The target is the addiction module toxin RelE from Enterobacterales.

Target sequence: MPELEWKRKADKQLSQIPEPYRSMIRDRIRELRNWPDVEHLVIEKLTDDKEQRRKLVVGNYRVLWKIVKGQPVVIEILEVLRRTSKTYSKR

Starting nanobody, numbered sequentially along the chain: QLQLVESGGGLVQAGGSMRLSCAASRNFAGFVVGWHRQAPGKQRELVAKIDYDYTAYADSVKGRFTISRDNTKNTVYLQMNSLKVEDTAVYYCAAYNFKARKYYWGQGTQVTVSS

Predicted structure:
Amino acid sequence: MPELEWKRKADKQLSQIPEPYRSMIRDRIRELRNWPDVEHLVIEKLTDDKEQRRKLVVGNYRVLWKIVKGQPVVIEILEVLRRTSKTYSKR
Amino acid sequence: QLQLVESGGGLVQAGGSMRLSCAASRNFAGFVVGWHRQAPGKQRELVAKIDYDYTAYADSVKGRFTISRDNTKNTVYLQMNSLKVEDTAVYYCAAYNFKARKYYWGQGTQVTVSS
């Protein structure tokens, strides 16, 4: 079973998010311990990312995370960011 | 306990449309809800899911199927357009409760697409 490791930046970002969104995000992050059995999560790989980072989608929020091989496998929680609609382009 | 009841299945000609409904016995707005299907002799596969406003689809149904949610009716829908014979399956609604860490499944509804 993977271990979760929170980077300090991610902890700070999550603490600044108001309820109920903070709890919604935390509950879904905890489910990453079921990796790879996470079909109930919305996960996207970052295209052309050398660190093979992934995004966990929670409403308007994105959790940046990655897998670190080892025994046990470690899942690092890197950032918790709000989706910005202004960054869309007419792509 | 959460109960899920699917409806809307039946027989349809290829190229046709059909809408499935998944009615919940109580509010499930905080759950992720998915439509799964299982054809005879095949493994059950996720075809669409919805988590709040986010939707995702299997490649085989993208552009043809649309999942949507009406929390005022405790219901999730699957609109299926441009149906193909290979869409023939039993379709199941499933909801995952993140607090309880538990899946809830409906009984399934048969969709049959004839050529």

All structures and binding effects here are computed predictions, not bench measurements.

## Mutant 1: Y96R

With Y96R in CDR3, predicted recognition of the target deteriorates sharply from that of the starting design, our first incumbent. The tyrosine hydrogen bonds to target E31 and rests against both E31 and H40. Arginine might seem a natural partner for a glutamate, but the mutant has no reliably modelled binding pose. A positive charge apparently cannot replace a rigid ring that packs and positions a hydrogen bond at once.

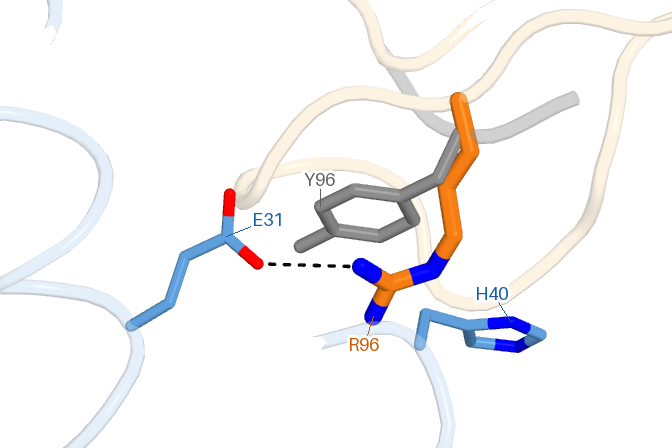
Y96R near target E31 and H40, with the old side chain gray, the new one orange and target residues blue. Here and below, any dashes link polar atoms that lie close in one sampled model; the text goes by what most predictions agree on, which may be fewer bonds.

## Mutant 2: K49E

So here's the deal with K49E: it is predicted to bind far worse than the incumbent. This CDR2 lysine hydrogen bonds to the backbone of target E39 and L41 and lies against V42. Glutamate cannot donate those bonds and would bring negative charge toward target E39, which may be why no convincing complex emerges.

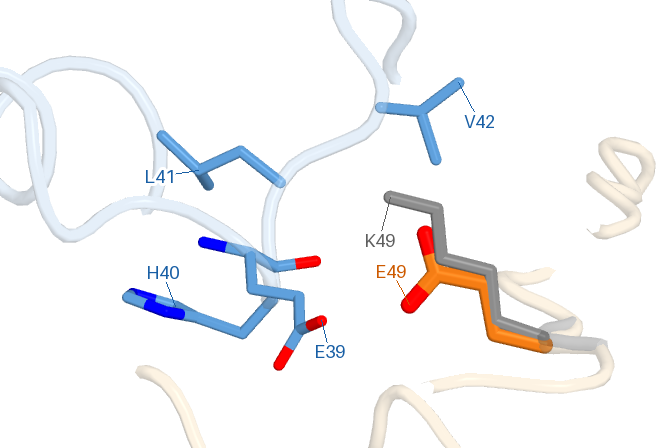
K49E laid onto the incumbent's pose, with target E39, H40, L41 and V42.

## Mutant 3: K49P

The computed affinity of K49P trails the incumbent's by a wide margin, and its placement on the target is uncertain. Proline cannot reproduce lysine's bonds to target E39 and L41, and it may distort the binder's own backbone. Both replacements remove a long hydrogen bond donor, the likeliest common cause.

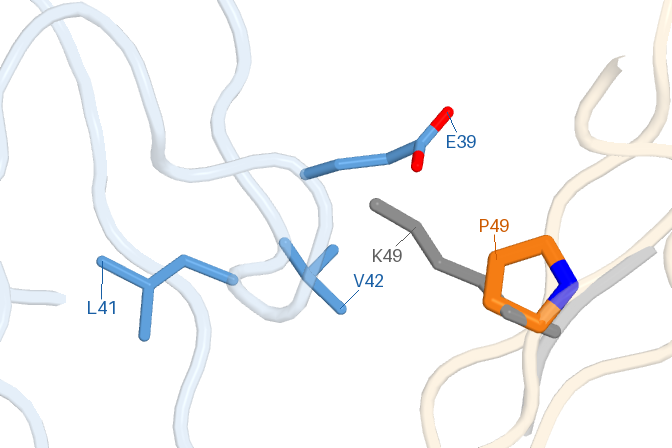
K49P laid onto the incumbent's pose, with target E39, L41 and V42.

## Mutant 4: V33M

Predicted affinity for V33M goes down. This CDR1 valine has no consistent contact with the target, and the mutant yields no trustworthy pose, so contacts don't explain the loss. Perhaps the longer methionine disturbs packing within the nanobody.

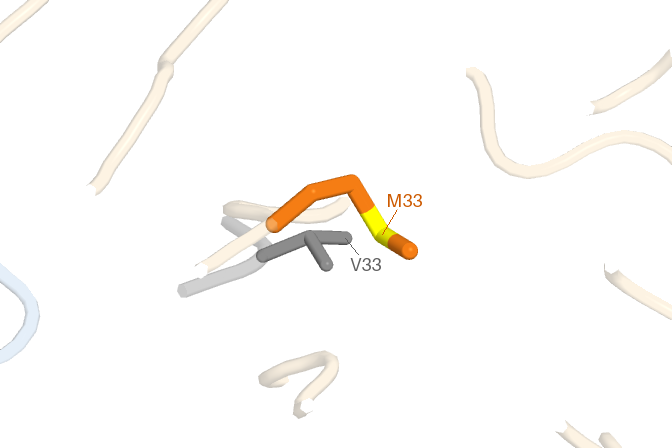
V33M, with no target residue close enough to be drawn.

## Mutant 5: Y103R

Introduced into the incumbent, Y103R produces essentially no net change in modelled binding. The CDR3 tyrosine leans on target H40, whereas arginine forms a salt bridge with target E39. That looks like an even trade of packing for charge pairing, and Y103 stays.

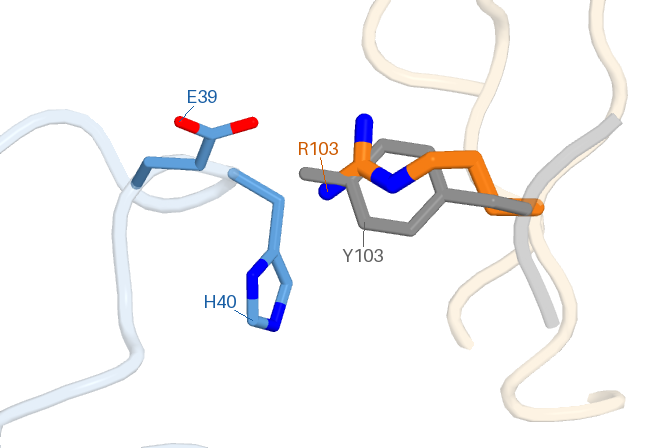
Y103R beside target E39 and H40.

## Mutant 6: F98D

Make the F98D substitution, and recognition is expected to deteriorate badly. F98 in CDR3 nestles against target R28, E31, H40 and L41, while the aspartate mutant has no dependable pose. Losing the ring probably removes a broad packing surface, and a carboxylate near target E31 could add repulsion.

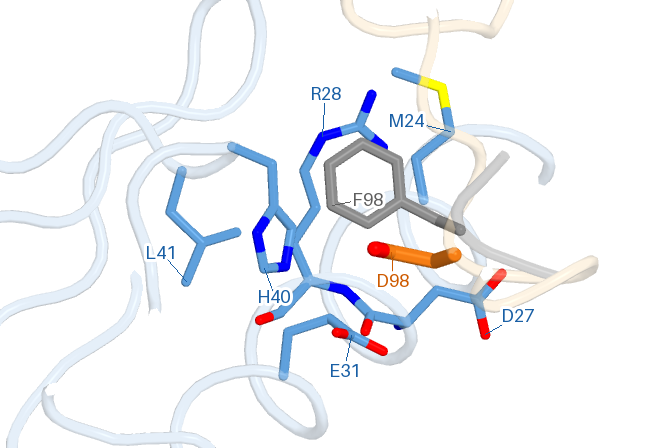
F98D laid onto the incumbent's pose, with target residues including R28, E31, H40 and L41.

## Mutant 7: Y54F

The story with Y54F is that predicted binding stays about the same. The CDR2 tyrosine touches target V42 and V57 and hydrogen bonds to E44. Phenylalanine sits against target G59 and N60 instead, while binder Y103 gains a hydrogen bond to the backbone of target H40. The hydroxyl seems dispensable, or else the new contacts offset its loss. The incumbent stands.

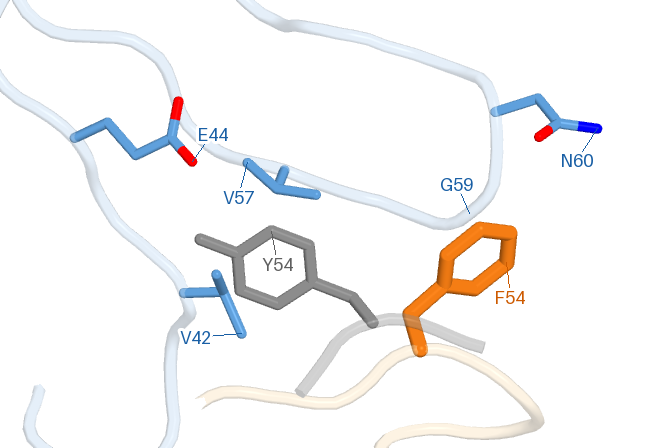
Y54F with target V42, E44, V57, G59 and N60.

## Mutant 8: F98L

The predicted affinity of F98L falls far short of the incumbent's. Leucine is still hydrophobic, yet the ring's contacts with target R28, E31, H40 and L41 give way to an unresolved binding mode. Taken with F98D, this suggests that the site needs phenylalanine's size and flat face.

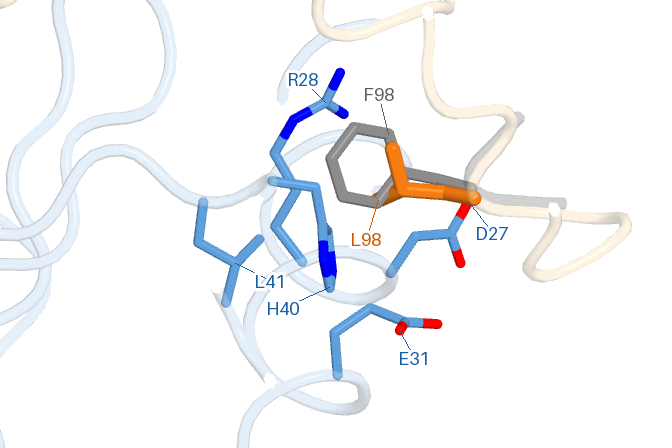
F98L among target D27, R28, E31, H40 and L41.

## Mutant 9: D51N

Computed affinity for D51N drops steeply. D51 in CDR2 makes a salt bridge with target R28, and with asparagine the binder cannot be placed reliably. The two side chains are nearly the same size, which points to the lost charge as the cause.

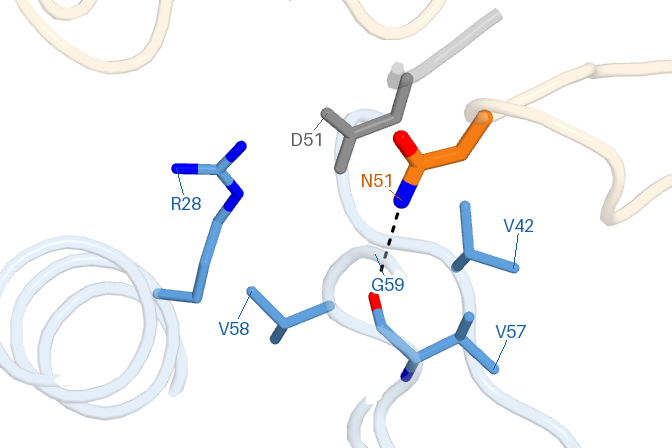
D51N with target R28, V42, V57, V58 and G59.

## Mutant 10: D51E

Put into the incumbent, D51E produces a large loss in predicted binding. Glutamate could in principle keep the salt bridge to target R28, but no credible pose results. Its extra methylene may misplace the carboxylate, so this position appears to need both aspartate's charge and its short reach.

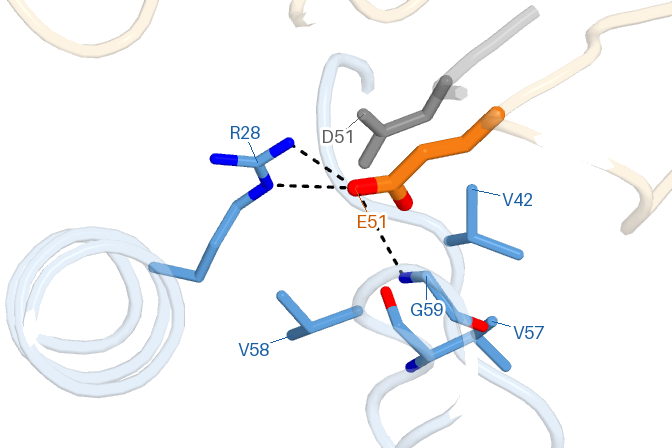
D51E with target R28, V42, V57, V58 and G59.

## Mutant 11: V32T

With V32T in CDR1, recognition of the target is predicted to improve. Valine simply rests on target H40. Threonine has a similar branched shape and keeps that contact while adding a hydrogen bond to the H40 backbone, a plausible source of the gain.

Other contacts shift too. Binder Y54 exchanges its hydrogen bond to target E44 for bonds to R62 and R83, and also lies against R62, while binder K49 loses its packing against target V42. The V32T mutant becomes the incumbent.

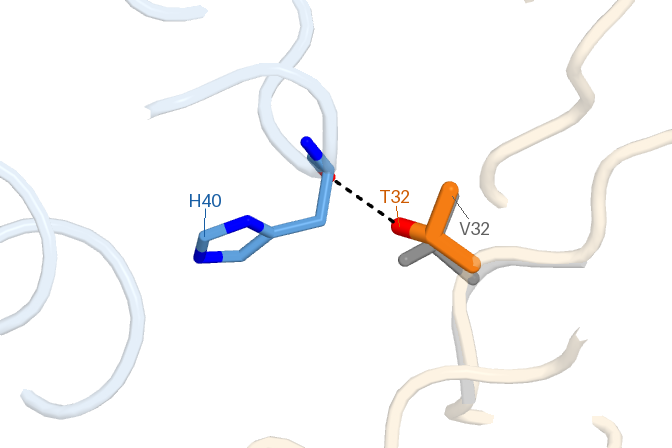
V32T beside target H40.

## Mutant 12: Y96K

Here's how Y96K comes out: it is modelled to bind far worse than the new incumbent. Tyrosine's hydrogen bond to target E31 and its packing on E31 and H40 give way to no clear bound arrangement. As with arginine, a flexible cation seems a poor stand-in for the ring.

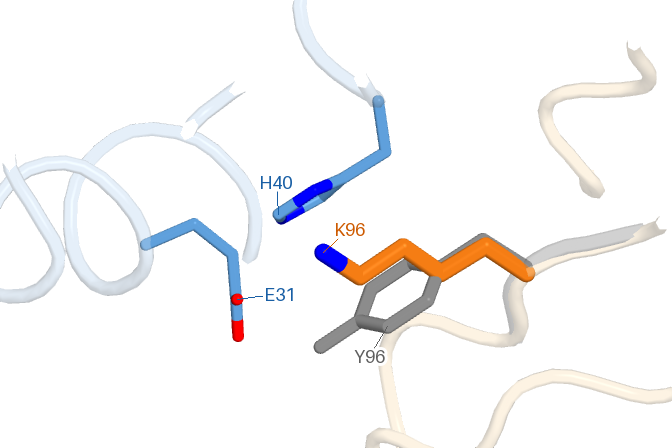
Y96K laid onto the incumbent's pose, with target E31 and H40.

## Mutant 13: Y96L

The affinity expected from Y96L lags far behind the incumbent's, again without a reliable pose. Leucine offers neither a hydrogen bond to target E31 nor an aromatic face for H40. Charge alone and hydrophobicity alone both look insufficient, though these mutants don't separate the value of the ring from that of its hydroxyl.

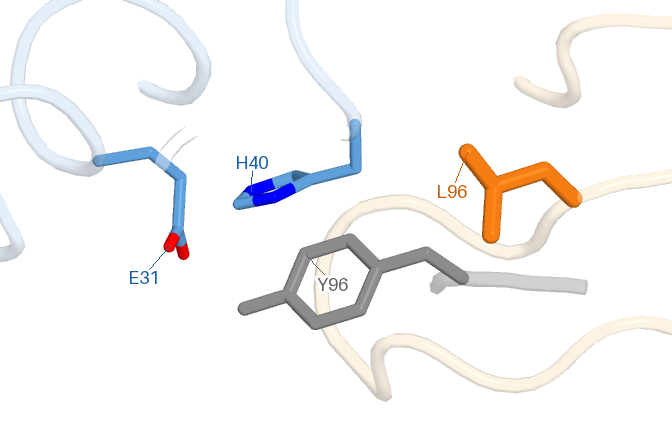
Y96L near target E31 and H40.

## Mutant 14: T55W

Predicted affinity for T55W declines. The CDR2 threonine has no lasting target contact, and tryptophan reaches target Y88. Meanwhile, neighbouring binder Y54 loses its hydrogen bonds to target R62 and R83 and its packing against R62. Accommodating the bulky indole may cost more than the new contact returns, and T55 is kept.

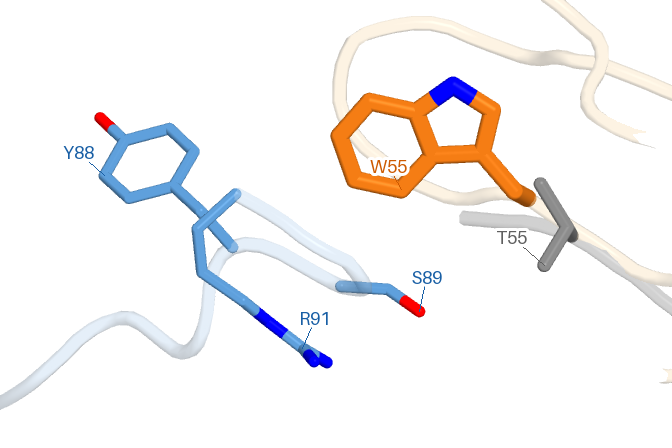
T55W with target Y88, S89 and R91.

## Mutant 15: Y54N

Introduced into the incumbent, Y54N produces a large gain in computed binding. In this background, tyrosine lies against target V57 and R62 and hydrogen bonds to R62 and R83. Asparagine gives up the arginine contacts, fits against target V42, V57 and G59, and hydrogen bonds to the G59 backbone.

A compact amide probably suits this spot better than a ring, which would fit the neutral result of swapping one aromatic for another in Y54F. Y54N is carried forward alongside V32T.

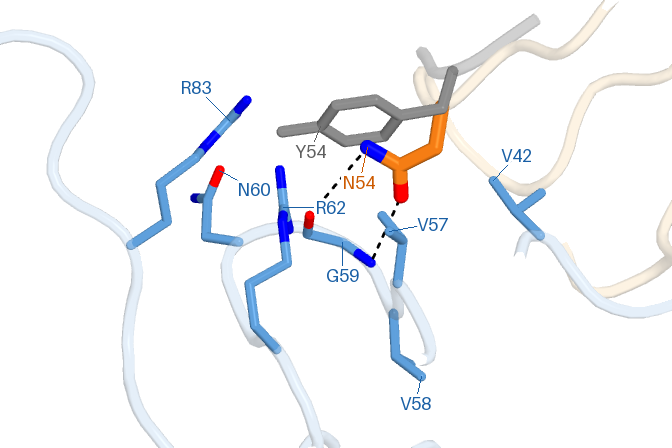
Y54N with target residues including V42, V57, G59, R62 and R83.

## Mutant 16: Y52L

Make Y52L in CDR2, and predicted recognition improves. Tyrosine contacts only target M24, whereas leucine touches M24, V58 and G59, suggesting that a branched aliphatic side chain fits this nonpolar patch better.

Elsewhere, binder F98 loses a backbone hydrogen bond to target R30, and binder R101 no longer presses against that same arginine. Separating the two positive charges may also help. Y52L is kept.

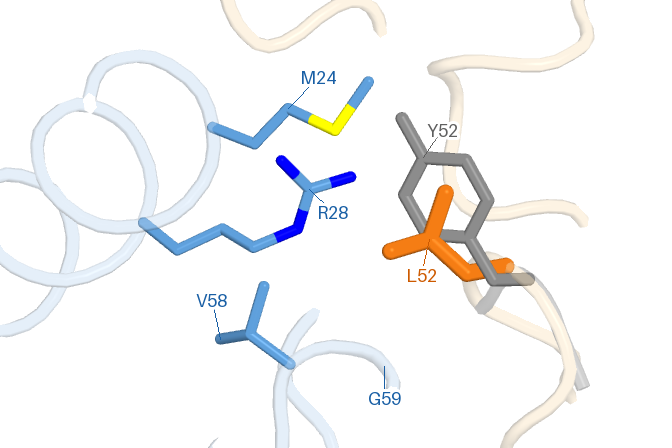
Y52L with target M24, R28, V58 and G59.

## The best design and what the target wants

The top-ranked design carries V32T, Y52L and Y54N. It has a confidently modelled interface and is predicted to bind far better than the start.

Final sequence: QLQLVESGGGLVQAGGSMRLSCAASRNFAGFTVGWHRQAPGKQRELVAKIDLDNTAYADSVKGRFTISRDNTKNTVYLQMNSLKVEDTAVYYCAAYNFKARKYYWGQGTQVTVSS

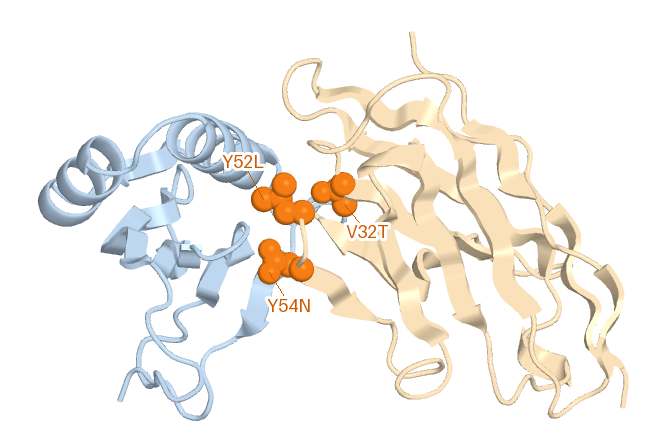
The final complex, with the target pale blue, the binder pale orange and the V32T, Y52L and Y54N side chains as orange spheres.

The predictions favor keeping four binder anchors. Y96 and F98 supply aromatic surfaces around target E31 and H40, with Y96 also hydrogen bonding to E31. K49 provides a long donor for the backbone of target E39 and L41, and D51 a short acid for target R28.

Around these, the predictions favor small polar side chains that bond to the target's backbone, namely T32 at target H40 and N54 at target G59, plus an aliphatic L52 against target M24, V58 and G59. Binder position 103 accepts tyrosine or arginine. Binder L46 touches target E39 and binder R101 pairs with target E31, but neither is varied here, so their importance is unknown.

The changes to avoid, by these predictions, are extra bulk at binder positions 33 and 55 and replacement of the anchors, even by substitutions as mild-looking as D51E or F98L.